Biochemist: The target is a VOC family protein from Bacteroidota: MSTRLLPTLSVRRGKEAVDFYKKAFNAFEIMMVADPEGNIVAELAIDEVHFIVADEAPDYGNYSPESLSGTTIRMGLEVDDPDGVAAQAVASGAQEVYPVADQSYGYRLGCIEDPFGHRWEIFKKLQ

The starting minibinder is: SKIYKVTVNVEDEDGIYEITMHLKTDKEDEDEVFEEAKEQIKERAFLYGLSEDIKMKAVNISEGLVFR

Structure prediction before any mutation:
């Protein structure tokens, strides 16, 4: 078994967030665990990459960007068509932080912020 | 193979939870599909903070569409 990374994105409004990622990124819902209060932990896949979306748990130190008024990481999403993916995310409710464009270091890259405060750098290598 | 949407109620020491899973399998017998779903839930239990000695009861198993 090789090492893998499985990030957990903490959010408020977890079910809405799952719906957004399914619409914005065509994410596939592998599994969702819901408690009686409607709090969730869900595993999603965009193609071959997996991540978890979970309602925040401040008692365990897991805060959403909405609770922090910011985030500590950006999610890098390498795709074949960053223009199309970013446009779909914005059409689904994300806000453009900066547009997809050719950047230094040989990337075509843009950034969106989802409605839950997480930021996604959407990019491809040029050539 | 087929993709099934499996809904399971799970009880551990902290409460009762509902799990929805999309399972791809060659099995067509509902009992066998449920048993495979239980195995996969147990494999993932630590990721979701569930104990490994959880009690599971099937709520619904249906052949589902994959939205892509």
């Amino acid at each position: 078994m090789s090492t893998r990374l499985l990030p957990t994105l903490s959010v408020r409004r977890g079910k809405e967030a799952v719906d957004f990622y399914k619409k914005a990124f065509n994410a596939f819902e592998i599994m969702m665990v819901a408690d009686p209060e409607g709090n969730i932990v869900a595993e999603l896949a965009i193609d071959e990459v997996h991540f978890i979306v979970a309602d925040e748990a401040p008692d365990y130190g897991n805060y959403s960007p909405e609770s922090l008024s910011g985030t500590t990481i950006r999610m890098g999403l390498e795709v074949d068509d960053p223009d199309g993916v970013a446009a779909q995310a914005v059409a689904s409710g994300a806000q453009e932080v900066y547009p997809v464009a050719d950047q230094s270091y040989g990337y075509r890259l843009g950034c969106i912020e989802d409605p839950f405060g997480h930021r996604w750098e959407i990019f491809k290598k040029l050539q | 193979s087929k993709i099934y949407k499996v809904t399971v109620n799970v009880e551990d020491e902290d409460g009762i939870y509902e799990i929805t899973m999309h399972l791809k399998t060659d099995k067509e017998d509902e009992d066998e599909v449920f048993e495979e779903a239980k195995e996969q839930i147990k494999e993932r239990a630590f990721l979701y903070g569930l104990s490994e000695d959880i009690k599971m009861k099937a709520v619904n198993i249906s052949e589902g569409l994959v939205f892509r």

Structural biologist: All structures and binding effects here are computed predictions, not measurements.

Biochemist: How would you categorise the first step, binder substitutions Y17L and I19L?

Structural biologist: Affinity-neutral, by prediction. Both lie in the binder's second strand. L17 loses target A34 but keeps V33 and D35, while L19 meets target M31 and V33 as isoleucine does. Similar hydrophobic coverage may suffice. The starting design remains the incumbent.

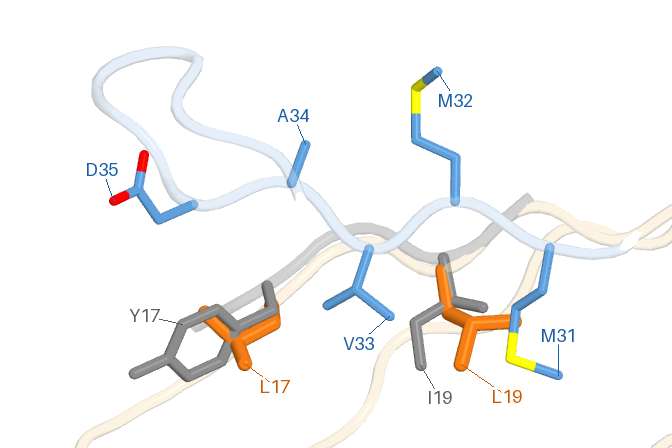
Y17L and I19L beside target M31 to D35, with old side chains gray, new ones orange and target residues blue. Here and below, any dashes link polar atoms that lie close in one sampled model; the description keeps to bonds found in a majority of the models.

Biochemist: Is predicted binding enhanced by I19R with R68N?

Structural biologist: No, predicted binding is diminished, and the complex cannot be reliably modelled. Loop residue R68 has no stable target contact to lose, so I suspect the charge introduced against hydrophobic target M31 and V33. The pair is dropped.

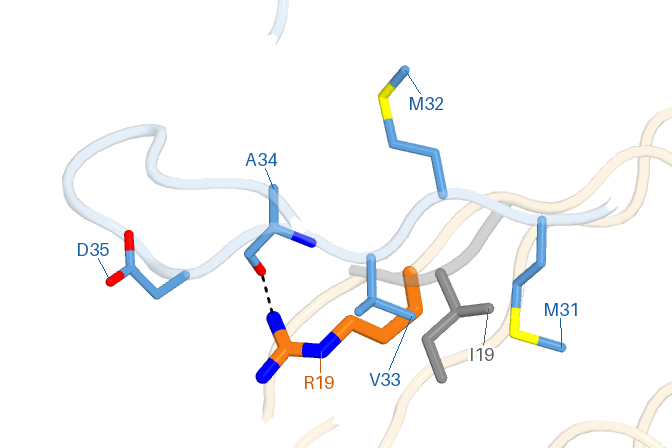
I19R with target M31 to D35.

Biochemist: Is V66A likely to hurt the interaction?

Structural biologist: No, it is predicted to stay about the same. Neither valine nor alanine in this binder loop holds a lasting contact with the target. The incumbent stays.

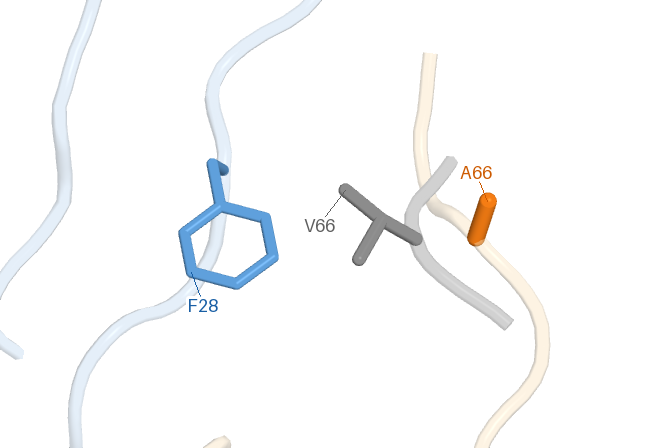
V66A with target F28.

Biochemist: Is weaker binding predicted for I19F with T20L?

Structural biologist: Yes, weaker binding is predicted, with no dependable binding mode. Binder T20 normally hydrogen-bonds to target M32, backbone to backbone. A ring next door might crowd this strand pairing, though leucine could also contribute. Neither is kept.

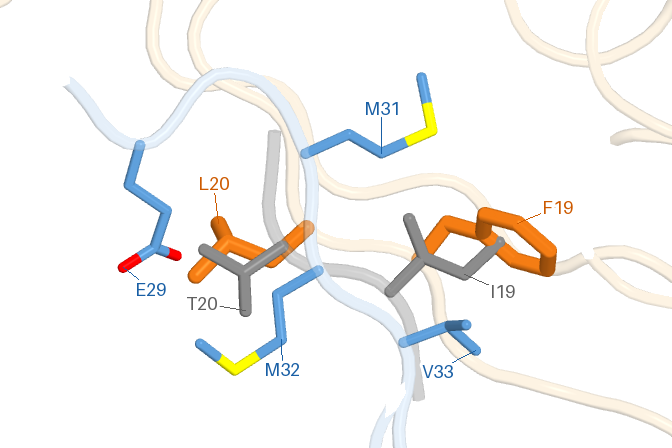
I19F and T20L with target E29, M31, M32 and V33.

Biochemist: How would you class E18D with I19F?

Structural biologist: Affinity-reducing in the model, and the placement is again uncertain. The shared phenylalanine is suspect, but aspartate favors strands poorly and might unsettle binder residue 18's backbone bond to target A34. The incumbent stands.

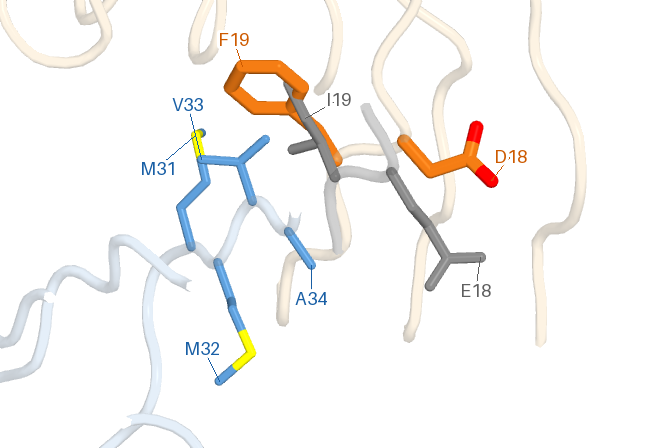
I19F and E18D with target M31 to A34.

Biochemist: Do Y17R and R68F enhance modelled binding?

Structural biologist: No, predicted binding is essentially unaltered. R17 covers target V33, A34 and D35 like tyrosine, perhaps using its long aliphatic stem, and F68 finds no regular partner. Neither carries forward.

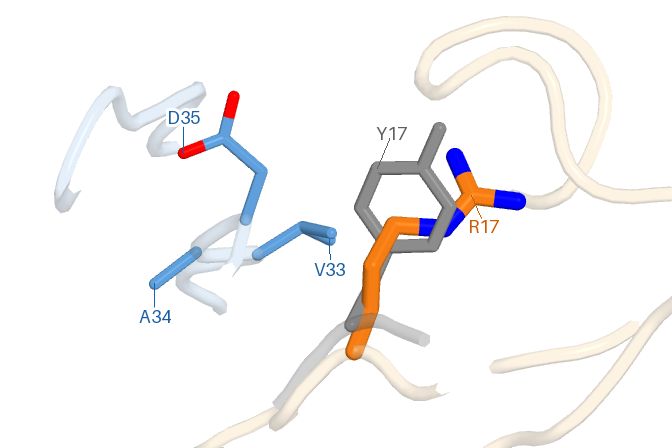
Y17R with target V33, A34 and D35.

Biochemist: Could I41A with F67L harm the interaction?

Structural biologist: It probably stays the same, by prediction. Shortening I41 in the binder's first helix leaves it only grazing target M31, while binder Y17 picks up target P36. Loop position 67 has no persistent contact either way. The isoleucine looks dispensable, but the incumbent is retained.

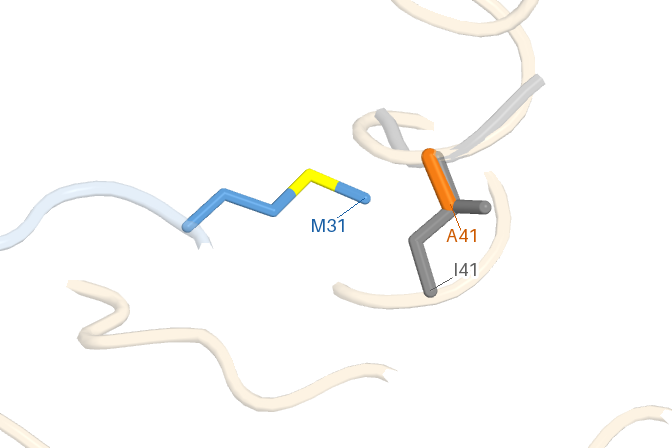
I41A with target M31.

Biochemist: Should I expect I16K with Y48R to bind less well?

Structural biologist: No, the prediction is better binding, and this becomes the incumbent. Strand position 16 just brushes target P36 before and after. In the helix, Y48 contacts target M31, V33 and V41 and hydrogen-bonds to E43, whereas R48 keeps only V33. Binder L47 also loses target L6. These contacts do not explain the gain.

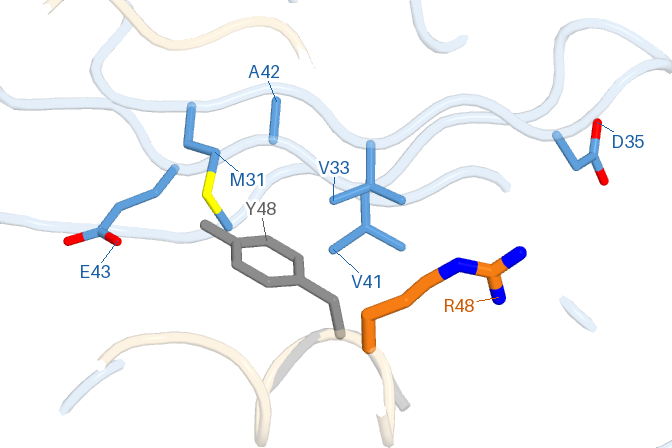
Y48R with target M31, V33, D35 and V41 to E43.

Biochemist: Which category fits E18K with R44K?

Structural biologist: Predicted affinity-reducing. K18 keeps the backbone bond to target A34. Helix residue K44 retains arginine's contact with target M31 and salt bridge to E43, but loses I30. Binder I3, H22 and I41 also lose packing against target F28, E29 and M31, respectively. Keeping the salt bridge seems insufficient, and the pair is discarded.

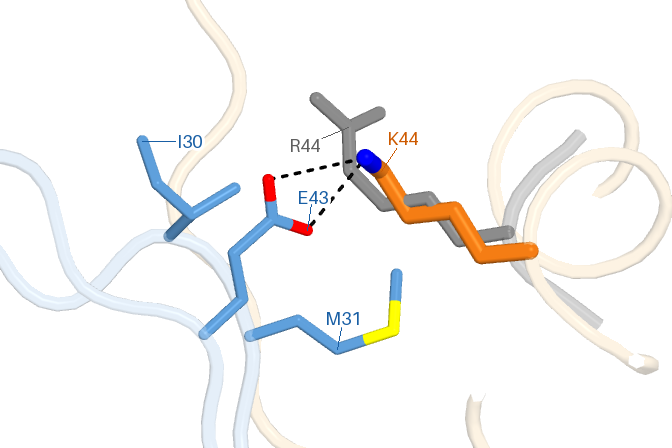
R44K with target I30, M31 and E43.

Biochemist: Is computed binding enhanced by I19W with T20F?

Structural biologist: No, it is greatly diminished in the prediction, with no credible docking. Adjacent bulky rings may obstruct the binder strand's approach to target M31, M32 and V33. The incumbent is unchanged.

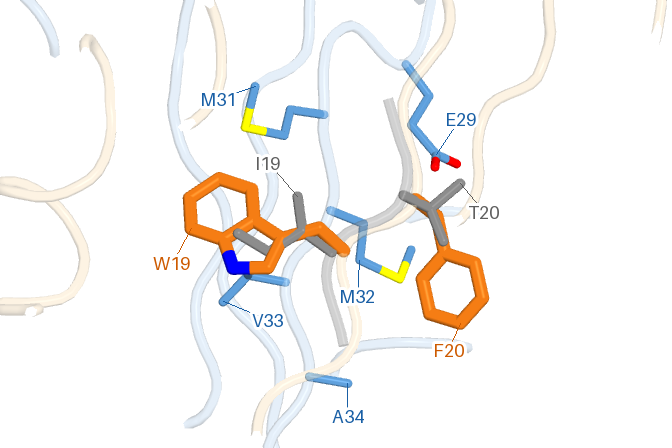
T20F and I19W with target E29 and M31 to A34.

Biochemist: Are Y17F and E18V likely to hurt?

Structural biologist: No, the modelled interaction is about the same. F17 rests on target V33 as tyrosine does, and V18 preserves the bond to target A34, which uses only backbone atoms. Binder F46 and L47 gain target I52 and M31, respectively, without evident benefit. Neither substitution is adopted.

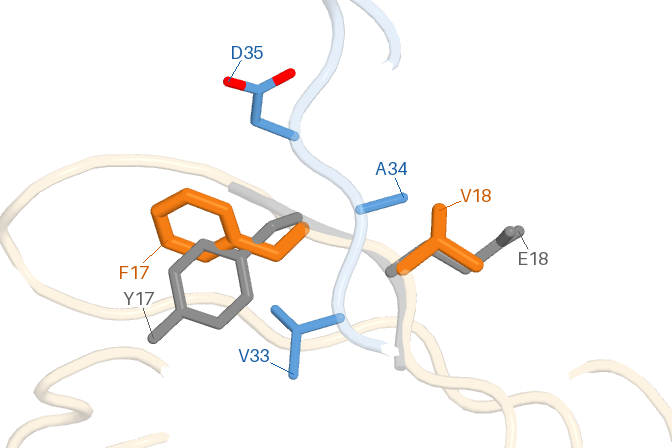
Y17F and E18V with target V33, A34 and D35.

Biochemist: Is weaker binding expected with R44W?

Structural biologist: Yes, far weaker binding is predicted, and no reliable complex emerges. Arginine lies against target I30 and M31 while pairing with E43. Tryptophan cannot form that salt bridge and may be too broad for the site. R44 stays.

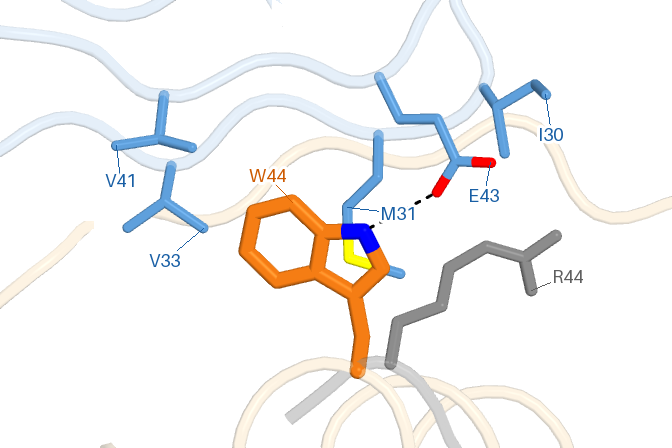
R44W with target I30, M31, V33, V41 and E43.

Biochemist: How would you categorise T20I with R48F?

Structural biologist: Affinity-enhancing, as computed, giving a new incumbent. I20 keeps the backbone bond to target M32, and its branched side chain suits a strand. F48 extends beyond target V33 to M31, V41, A42 and E43, while binder L47 regains target L6 and binder L50 reaches target V33. Covering this largely hydrophobic patch plausibly helps, though either substitution could contribute.

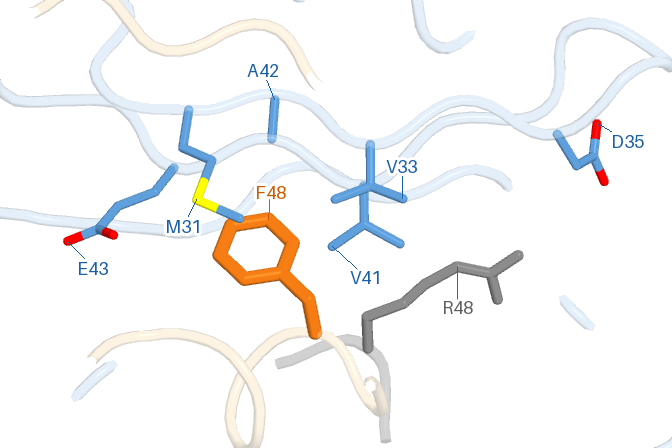
R48F with target M31, V33, D35 and V41 to E43.

Biochemist: Does I19V enhance modelled binding?

Structural biologist: Yes, predicted binding is enhanced, and V19 joins the incumbent. It touches target M31 and V33 just as isoleucine does. The smaller side chain may fit more comfortably, consistent with the setbacks in variants carrying arginine, phenylalanine or tryptophan here.

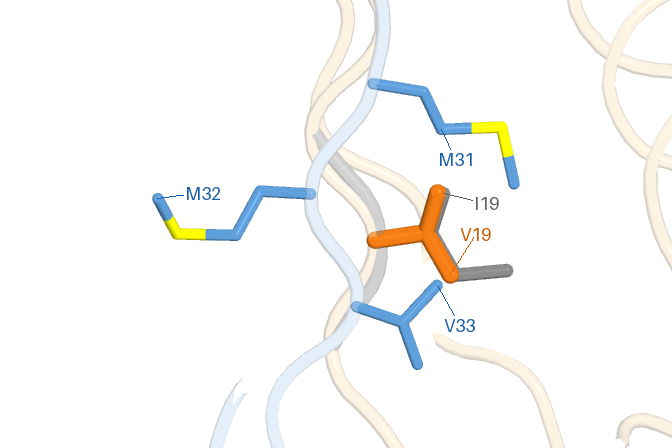
I19V with target M31, M32 and V33.

Biochemist: Is M21W with F48I likely to hurt the interaction?

Structural biologist: Yes, severely, according to the prediction. Strand residue W21 still meets target M31, but binder V19, I41 and R44 all lose it. I48 keeps target M31 and V33 while giving up V41, A42 and E43. Tryptophan may displace its neighbors while isoleucine underfills the patch. Both are rejected.

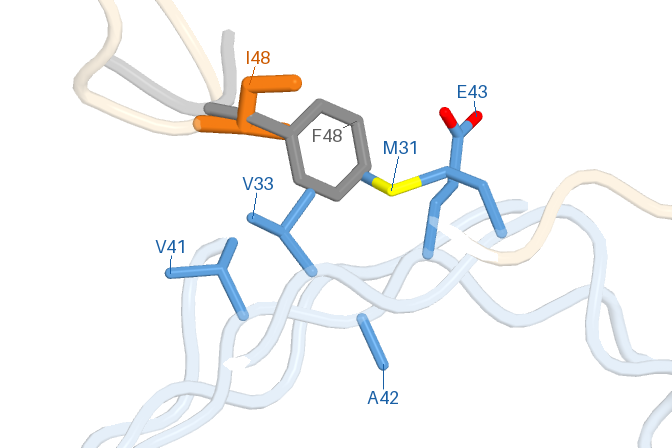
F48I with target M31, V33 and V41 to E43.

Biochemist: Would you expect M21L with I54M to bind less well?

Structural biologist: No, better binding is expected, and both enter the incumbent. L21 preserves methionine's contact with target M31, and loop position 54 has no consistent target contact before or after. Less flexible leucine might settle the packing, but the contacts reveal no cause.

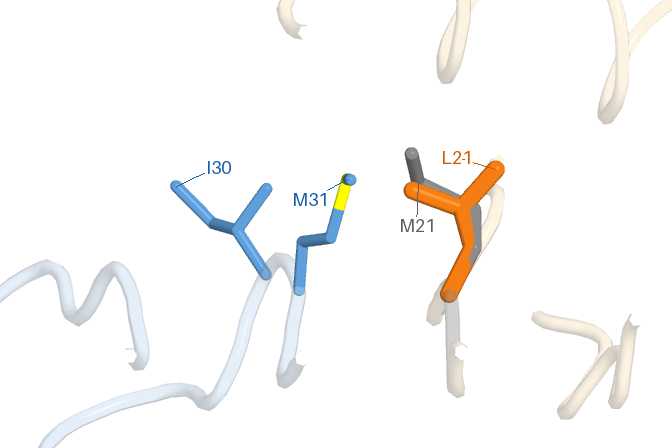
M21L with target I30 and M31.

Biochemist: Where would you class F34W with F67Y?

Structural biologist: As affinity-enhancing in the model, so both carry forward. Binder helix position 34 makes no sustained target contact with either ring, and loop residue Y67 gains only a glancing touch on target A27 and F28. That hardly explains the gain, which could arise within the binder's fold.

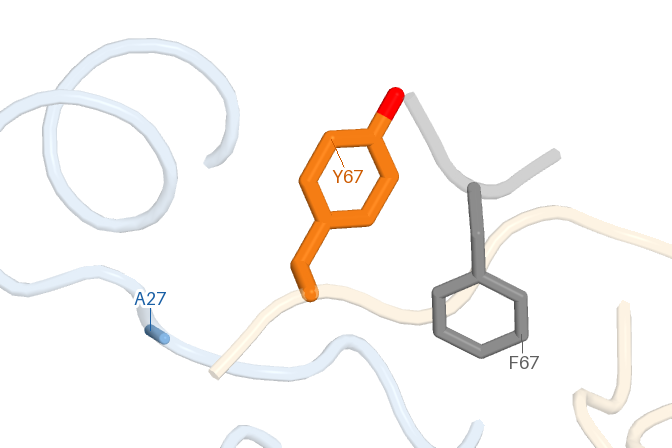
F67Y with target A27, the old binder laid onto the new pose.

Biochemist: Is predicted binding enhanced by H22N with K24P?

Structural biologist: No, the prediction is essentially unaltered. In the second strand, N22 keeps histidine's contact with target F28 and hydrogen bonds to the backbone of target E29 and I30, but loses packing on E29. P24 gains target F28, while binder Y17 loses target A34. These shifts may cancel, and the incumbent stays.

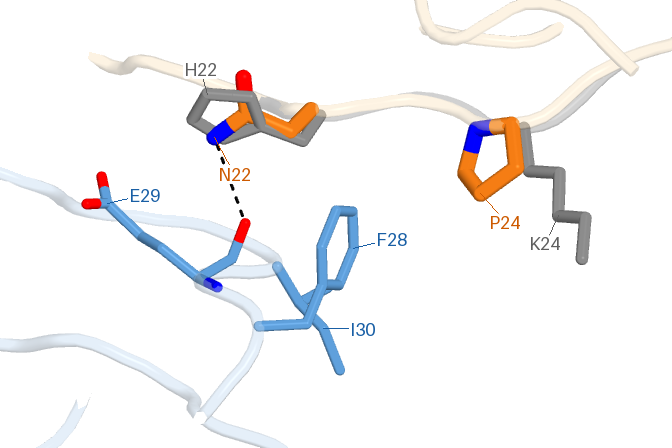
H22N and K24P with target F28, E29 and I30.

Biochemist: Might L21M with H22F hurt the interaction?

Structural biologist: Yes, it is predicted to. M21 still meets target M31. F22 keeps contact with target F28 and E29 and the backbone bond to I30, but its ring cannot hydrogen-bond to E29's backbone. That loss may matter, as may undoing L21, so neither is kept.

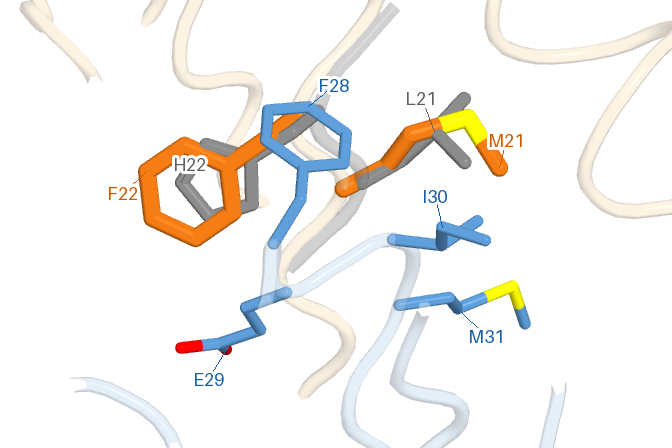
H22F and L21M with target F28 to M31.

Biochemist: Which design is best overall?

Structural biologist: The incumbent carrying I16K, I19V, T20I, M21L, F34W, Y48F, I54M and F67Y, with a confidently modelled interface and far better predicted binding than the start: SKIYKVTVNVEDEDGKYEVILHLKTDKEDEDEVWEEAKEQIKERAFLFGLSEDMKMKAVNISEGLVYR

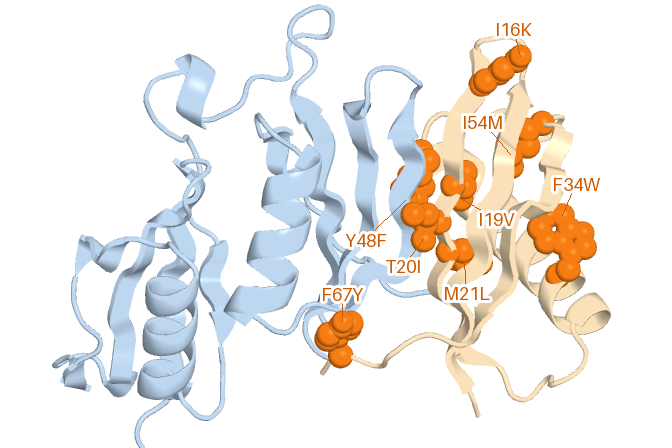
The final complex, target pale blue and binder pale orange, with side chains that differ from the start as orange spheres.

Biochemist: What does this target want from a binder?

Structural biologist: The predictions favor a strand whose positions 18, 20 and 22 pair with the backbone of target A34, M32 and I30. They favor modest aliphatic side chains, V19 and L21, against target M31, with V19 also reaching V33. Binder position 22 seems to suit a polar residue, histidine or asparagine, that bonds to target E29's backbone. From the helix, they favor R44 pairing with target E43, and F48 spanning target M31, V33 and V41 to E43. Binder positions 17, 41 and 66 appear tolerant.

They argue against tryptophan at binder position 44 and, on the evidence of paired substitutions, against charge at 19, bulky rings at 19 or 21, and giving up the ring of F48 or the polar group at 22.